Scientist: The target is GrpE, a molecular chaperone from Corynebacterium, or possibly one domain of it.

Its sequence is: MRLSDQVRALEEENTRLRAALAAEQDKRRKWQGALNRVEDLIEREKGPHIKDYHAAVERNDYPTGQAAFSSLSALCQALIYIKDARVEARKEASQ

The starting design, a 63-residue minibinder, is: GLTPRETAVRTVTDLLRREARRAGIDDESIDAFVAEIREAFETEPFEAVLDRMEDLVVRGAHA

Modelled complex:
């Protein structure tokens, strides 16, 4: 292989690596944005359920209070998974 | 009806699909990630969630 062929191969590899890095950074940015919006939406949904829980308990409507508490449990579970470093680490490892 | 865990999985996966599509992520990548989230929901002990619920309700009351 001539030296000029070696230089061309290295330049092509450099171009490929730069493109792969840009694609990976773009994919990470898209996922970070999407997960941030989902987290915000779930956090906002917690408020009404907290208010419903307290209002139900105040008026002794325990079935309604239990339903609100169960909804909060589901939303808390979801937030744990979204904030969990293992979800982000699993995505990084799969790239 | 759906259990709290099933409701949480449905809520998270529905929101995630919507927001990921808006961000321009391809459906194949979305499906793979949703499958990972669903599996994680099925393996985490519900008891740990209950402990966090007590903390969240107390702090979220804005006392």
């Amino acid at each position: 292989m001539r030296l000029s062929d070696q230089v061309r191969a290295l330049e092509e590899e450099n171009t490929r690596l730069r493109a792969a890095l840009a694609a990976e950074q773009d994919k990470r940015r898209k996922w970070q944005g999407a997960l941030n919006r989902v987290e915000d939406l779930i956090e906002r949904e917690k408020g009404p359920h907290i208010k419903d829980y307290h209002a139900a308990v105040e008026r002794n409507d325990y079935p309604t209070g239990q339903a609100a508490f169960s909804s909060l449990s589901a939303l808390c579970q979801a937030l744990i998974y979204i904030k969990d470093a293992r979800v982000e680490a699993r995505k990084e490892a799969s790239q | 009806g759906l259990t709290p865990r099933e409701t949480a999985v449905r809520t998270v996966t529905d929101l995630l699909r919507r927001e990921a599509r808006r961000a321009g992520i391809d459906d194949e990548s979305i499906d793979a990630f949703v499958a990972e989230i669903r599996e994680a929901f099925e393996t985490e002990p519900f008891e740990a969630v209950l402990d966090r619920m007590e903390d969240l309700v107390v702090r979220g009351a804005h006392a």

What is the site like?

Colleague: It is a helical surface, with nonpolar residues such as Trp31, Leu41, Ala78 and Tyr81 among charged ones such as Lys30 and Arg37. All three binder helices reach it. Every structure and outcome here is computed, and none is measured.

Scientist: I'm curious whether A23I leaves the target bound more firmly than the starting design does.

Colleague: No, far less firmly, by prediction. The binder's Ala23, in helix 1, rests against the target's Lys30, and with isoleucine no reliable pose emerges. A branched side chain may be too bulky there.

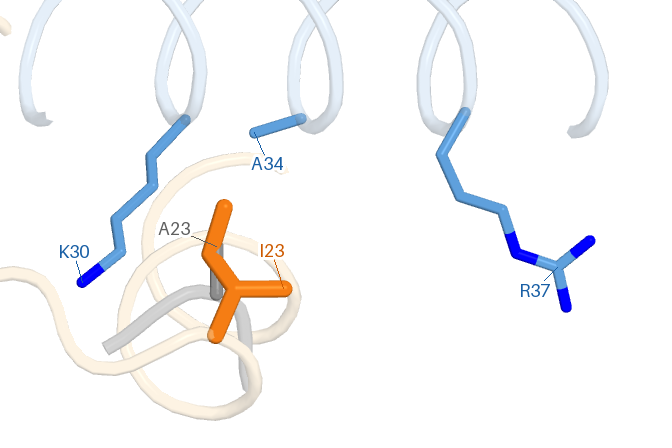
A23I beside the target's Lys30, Ala34 and Arg37, with the old side chain gray, the new one orange and target residues blue. These views use one predicted model apiece and draw its polar contacts as dashes; the text follows the consensus of the predictions, so the two can differ.

Scientist: Would you expect L15I/E19N to help the binder engage the target?

Colleague: No, it should hinder engagement. In helix 1, Leu15 touches the target's Leu41, while Glu19 forms a salt bridge with its Arg37. The mutant's placement is uncertain. Neutral asparagine cannot keep that charge pairing, but either substitution could be responsible.

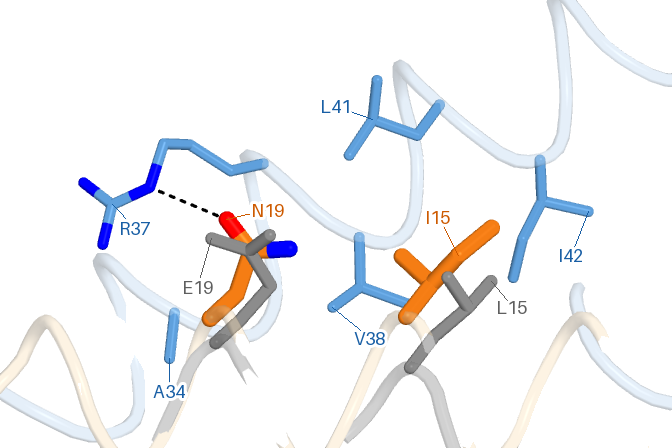
L15I/E19N near the target's Arg37, Val38 and Leu41.

Scientist: Describe how the F33S mutant binds compared with the running best.

Colleague: It is predicted to bind more weakly. Phe33, in helix 2, lies against the target's Trp31 and Leu35, whereas serine reaches only Trp31. A small polar group probably covers this greasy patch poorly. The binder's Arg22 also ends up near the like-charged Arg37 of the target.

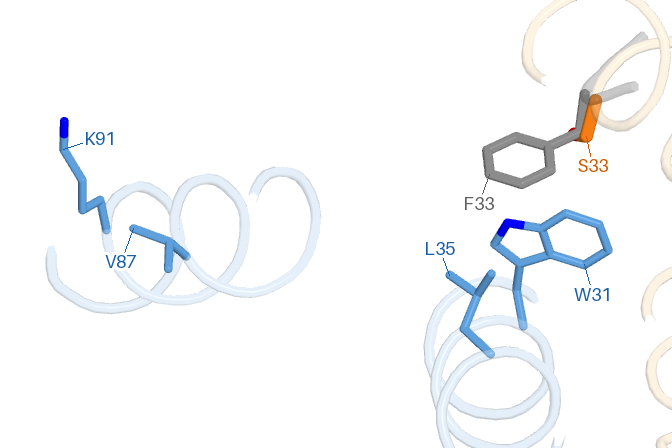
F33S with the target's Trp31 and Leu35.

Scientist: What does R5F do to the strength of the complex?

Colleague: It strengthens the modelled complex, and this mutant becomes the running best. Arg5, early in helix 1, only grazes the target's Gln77. Phenylalanine spreads across Ser70, Ser73, Ala74 and Gln77, and the binder's Pro4 gains a backbone hydrogen bond to the target's Ser71. Those mostly small side chains seem to offer a shelf for a flat ring.

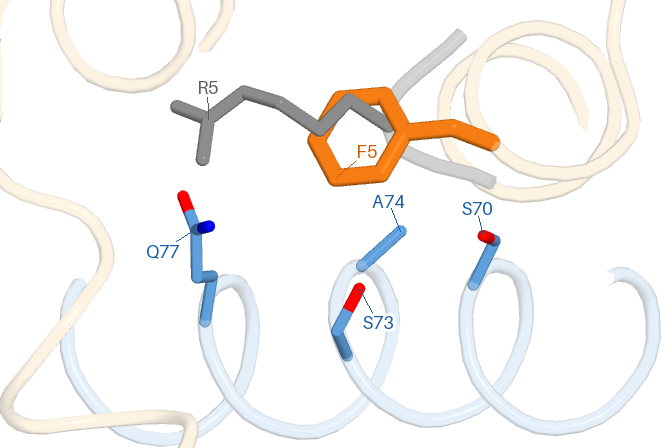
R5F by the target's Ser70, Ser73, Ala74 and Gln77, with the old binder laid onto the new pose.

Scientist: Would you label V9Y/E44V a gain, a loss or neutral for binding?

Colleague: A predicted loss. In helix 1, tyrosine merely brushes the target's Ala74, as Val9 does. In the loop after helix 2, valine gives up Glu44's faint contact with the target's Tyr81. Such small differences don't clearly explain the result.

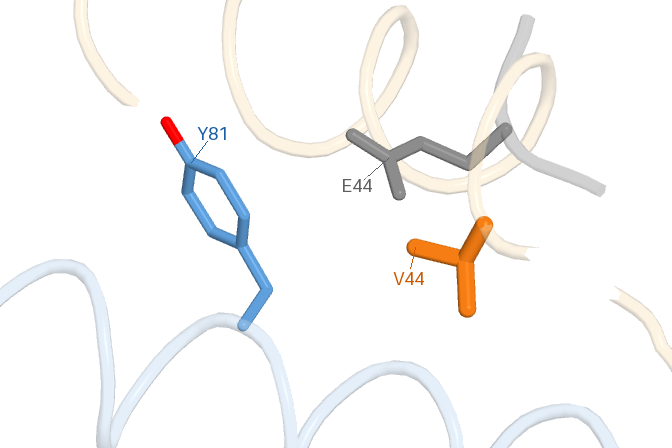
E44V near the target's Tyr81.

Scientist: Does I25F/V57I outperform the running best?

Colleague: No, it is expected to underperform badly. Ile25, in the loop after helix 1, nestles against the target's Lys30 and Trp31. Val57, in helix 3, meets its Tyr53 and makes a backbone hydrogen bond to His54. The mutant has no dependable pose. Both substitutions add bulk, so crowding at either is plausible.

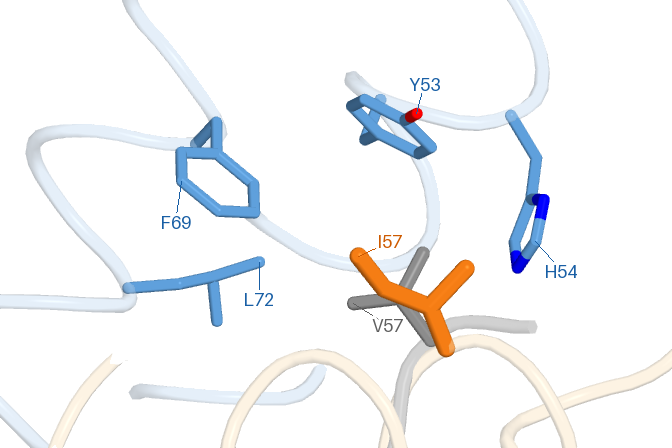
V57I among the target's Tyr53, His54, Phe69 and Leu72.

Scientist: Does R22L leave the target more firmly held?

Colleague: No, less firmly in the prediction. Neither arginine nor leucine at this helix 1 position keeps a lasting contact with the target, so the contacts give no explanation.

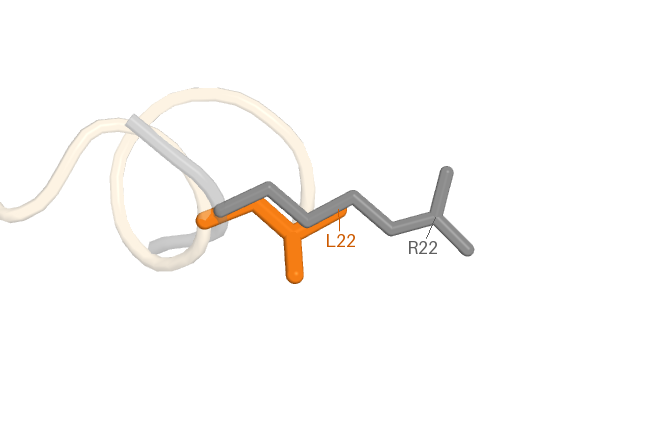
R22L, with no target residue close enough to draw.

Scientist: Should I37M/F41N help engagement?

Colleague: No, it should hinder it greatly. In helix 2, Ile37 leans on the target's Tyr81, and Phe41 covers its Ala74, Gln77 and Ala78. The mutant cannot be placed with confidence. Trading a buried ring for a small amide is a likely cost, though methionine may contribute.

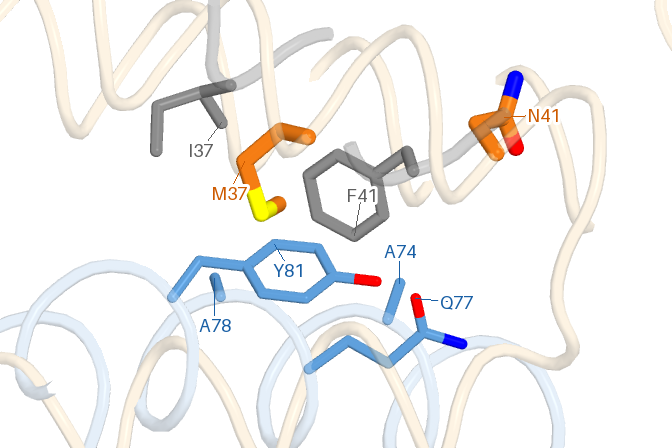
I37M/F41N laid onto the earlier pose, by the target's Ala74, Gln77, Ala78 and Tyr81.

Scientist: How does the A8H mutant compare?

Colleague: Its computed binding is much weaker. Ala8, in helix 1, sits against the target's Ser71, and histidine leaves the pose unresolved. The helices probably approach too closely here to admit a ring.

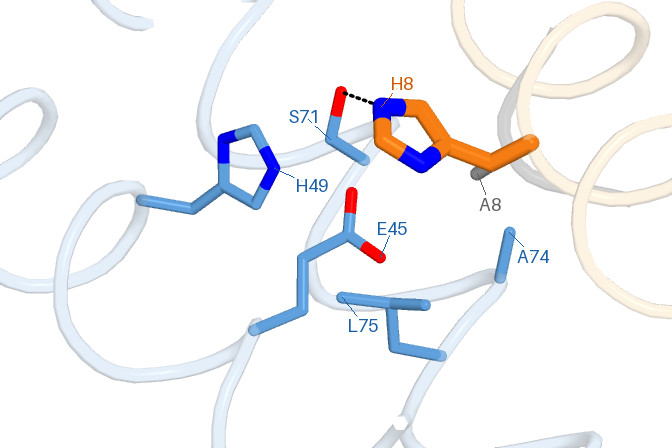
A8H near the target's Ser71, Ala74 and Leu75.

Scientist: What does T11A/L15F do to the complex?

Colleague: It weakens the modelled complex sharply. In helix 1, Thr11 skims the target's Glu45 and Leu15 meets its Leu41, but the mutant finds no convincing arrangement. Leucine's shape may matter, since both mutants replacing it fare worse, though each carries a second substitution.

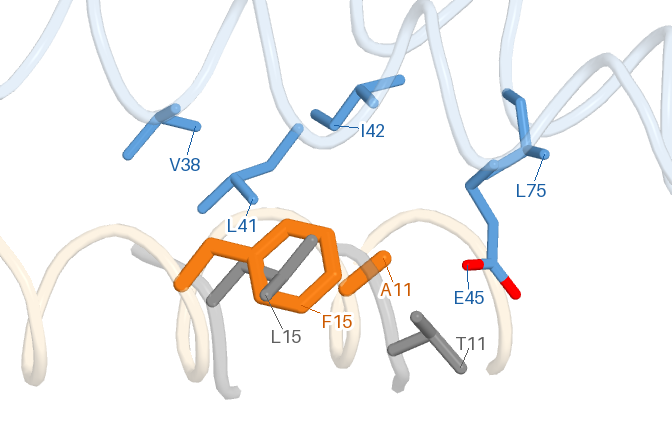
T11A/L15F near the target's Leu41, Ile42 and Glu45.

Scientist: Is D26A a gain, a loss or neutral?

Colleague: A large predicted loss. Asp26, in the loop after helix 1, makes a salt bridge with the target's Lys27. Alanine cannot, and the pose becomes uncertain. The aspartate may also help shape the loop.

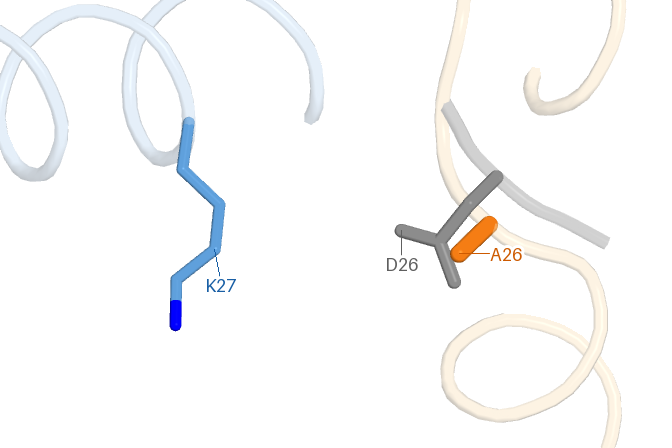
D26A beside the target's Lys27.

Scientist: Does F5S outperform the running best?

Colleague: No, it is predicted to underperform. Serine gives up the ring's spread over the target's Ser70, Ser73 and Ala74, and hardly reaches Gln77. Helix 1 appears to slide: the binder's Pro4 loses the target's Ala67 and Ser71, while Thr7 and Ala8 move against its Ala74. The ring may hold this end in register.

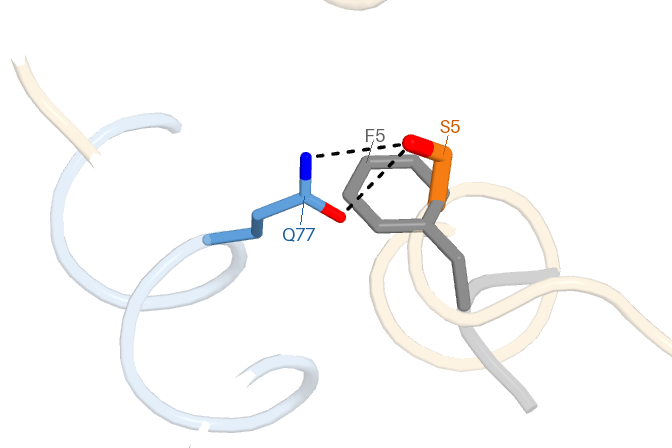
F5S near the target's Gln77, with the old binder laid onto the new pose.

Scientist: I'm curious whether E44D/L56I binds the target more firmly.

Colleague: Yes, more firmly by prediction, so both substitutions carry forward. The shorter Asp44 loses the loop's light touch on the target's Tyr81. In helix 3, Leu56 contacts the target's Lys46 and Ile50, whereas isoleucine contacts Ile50 and Leu72, a more nonpolar setting that may suit it. The binder's Ala8 also gains the target's Leu75, and Glu36 gains Tyr81. Neither substitution can be credited alone.

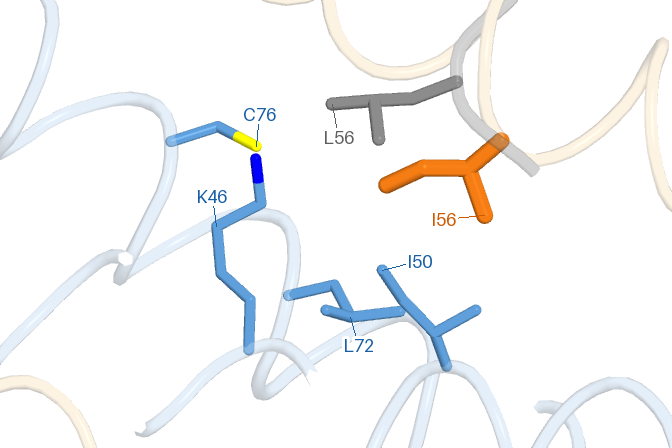
L56I among the target's Lys46, Ile50, Leu72 and Cys76.

Scientist: Would you expect I25Q to help?

Colleague: No, it should hinder engagement severely. Ile25 fits against the target's Lys30 and Trp31, and with polar glutamine no trustworthy pose appears. Taken with the earlier phenylalanine double mutant, this suggests that the loop needs a compact nonpolar side chain.

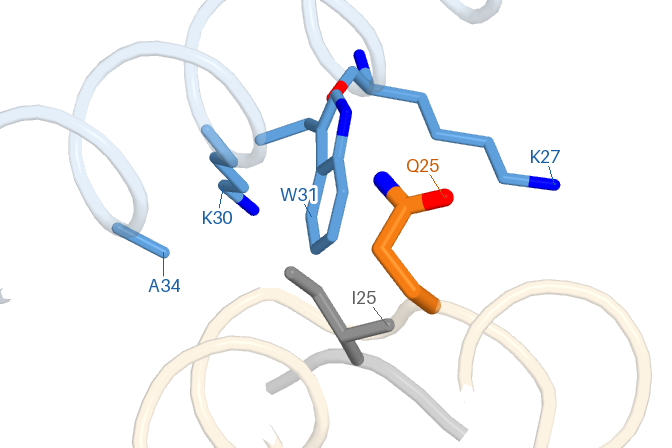
I25Q by the target's Lys27, Lys30 and Trp31.

Scientist: Describe how F5L binds relative to the running best.

Colleague: Far more weakly, in the model. Of the ring's target partners Ser70, Ser73 and Ala74, leucine keeps only Ala74. The binder also loses Pro4's hydrogen bond to Ser71 and Ala8's contact with Leu75. Since arginine, serine and leucine all trail phenylalanine, a broad flat face seems to matter more than greasiness alone.

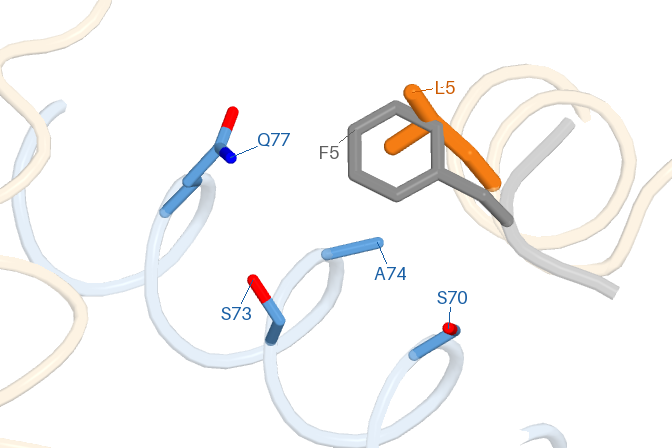
F5L with the target's Ser70, Ser73, Ala74 and Gln77.

Scientist: What does P4Y/R18M do to the strength of the complex?

Colleague: It is predicted to weaken it greatly. At the start of helix 1, Pro4 tucks against the target's Ala67 and hydrogen-bonds through its backbone to Ser71. Further along, Arg18 just brushes the target's Leu41. The mutant's position is unsettled. Tyrosine may crowd the helix tip, but its effect is not isolated.

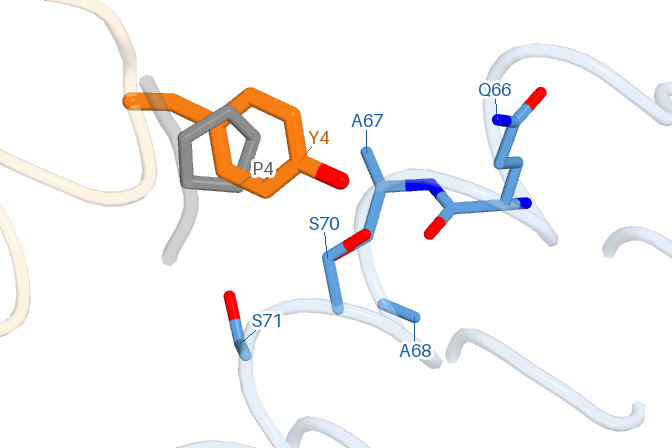
P4Y laid onto the earlier pose, near the target's Ala67, Ser70 and Ser71.

Scientist: How would you label E36R: gain, loss or neutral?

Colleague: A predicted gain, and the new running best. Glu36, in helix 2, hydrogen-bonds to the target's Tyr81, whereas arginine lies against Ala85. The binder's Phe41 and Asp44 now meet Tyr81 and Ile37 gains Ile82, while Phe33 loses Tyr81, Arg52 loses Cys76 and Met53 loses Phe69. Positive charge may suit a target stretch bearing Asp84 and Glu88, though Arg36 shows no salt bridge.

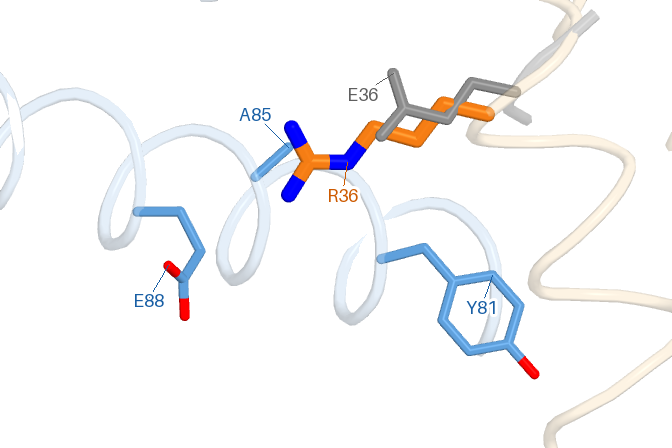
E36R near the target's Tyr81, Ala85 and Glu88.

Scientist: Does M53F outperform the running best?

Colleague: No, they are predicted to perform alike, so methionine stays. Met53, in helix 3, touches the target's Ser73 and Cys76, and phenylalanine adds Phe69 and Leu72. There seems to be room for the ring, but the extra contact brings no clear benefit.

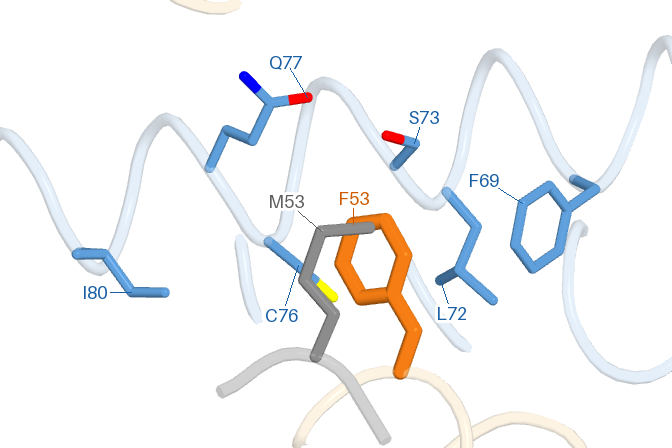
M53F among the target's Phe69, Leu72, Ser73 and Cys76.

Scientist: Does T7R leave the target bound more firmly?

Colleague: No, about as firmly in the prediction, and threonine stays. Neither side chain at this helix 1 position holds a contact with the target, which fits the lack of change.

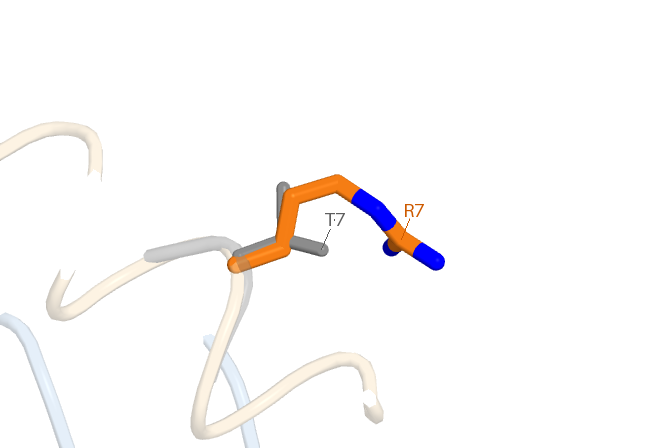
T7R, with no target residue near enough to draw.

Scientist: Which design comes out best overall?

Colleague: The one carrying R5F/E36R/E44D/L56I. It is predicted to bind far better than the start, with a confidently modelled interface.

Its sequence is: GLTPFETAVRTVTDLLRREARRAGIDDESIDAFVARIREAFETDPFEAVLDRMEDIVVRGAHA

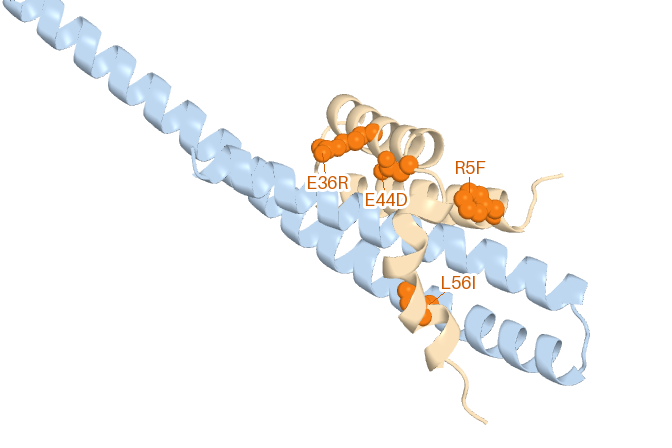
The final complex, with the target pale blue, the binder pale orange and side chains that differ from the start as orange spheres.

Scientist: So what does this target want from a binder?

Colleague: The predictions favor an aromatic ring at binder position 5, over the target's Ser70, Ser73 and Ala74, and small residues at 8 and 23. They favor nonpolar cover for the target's Trp31, from Ile25 and Phe33. Arginine is preferred to glutamate at 36, and the acidic Asp26, facing the target's Lys27, is worth keeping.

The support for Pro4, Leu15, Ile37, Phe41, Val57 and the Glu19 salt bridge to the target's Arg37 is less direct, because they change only in pairs, as do Asp44 and Ile56. Positions 7 and 53 tolerate the substitutions tried.

The predictions argue against adding bulk where the helices sit close, putting polar groups on the nonpolar patches and removing salt bridges. They also caution against assuming that a residue without steady target contact, such as Arg22, is free to change.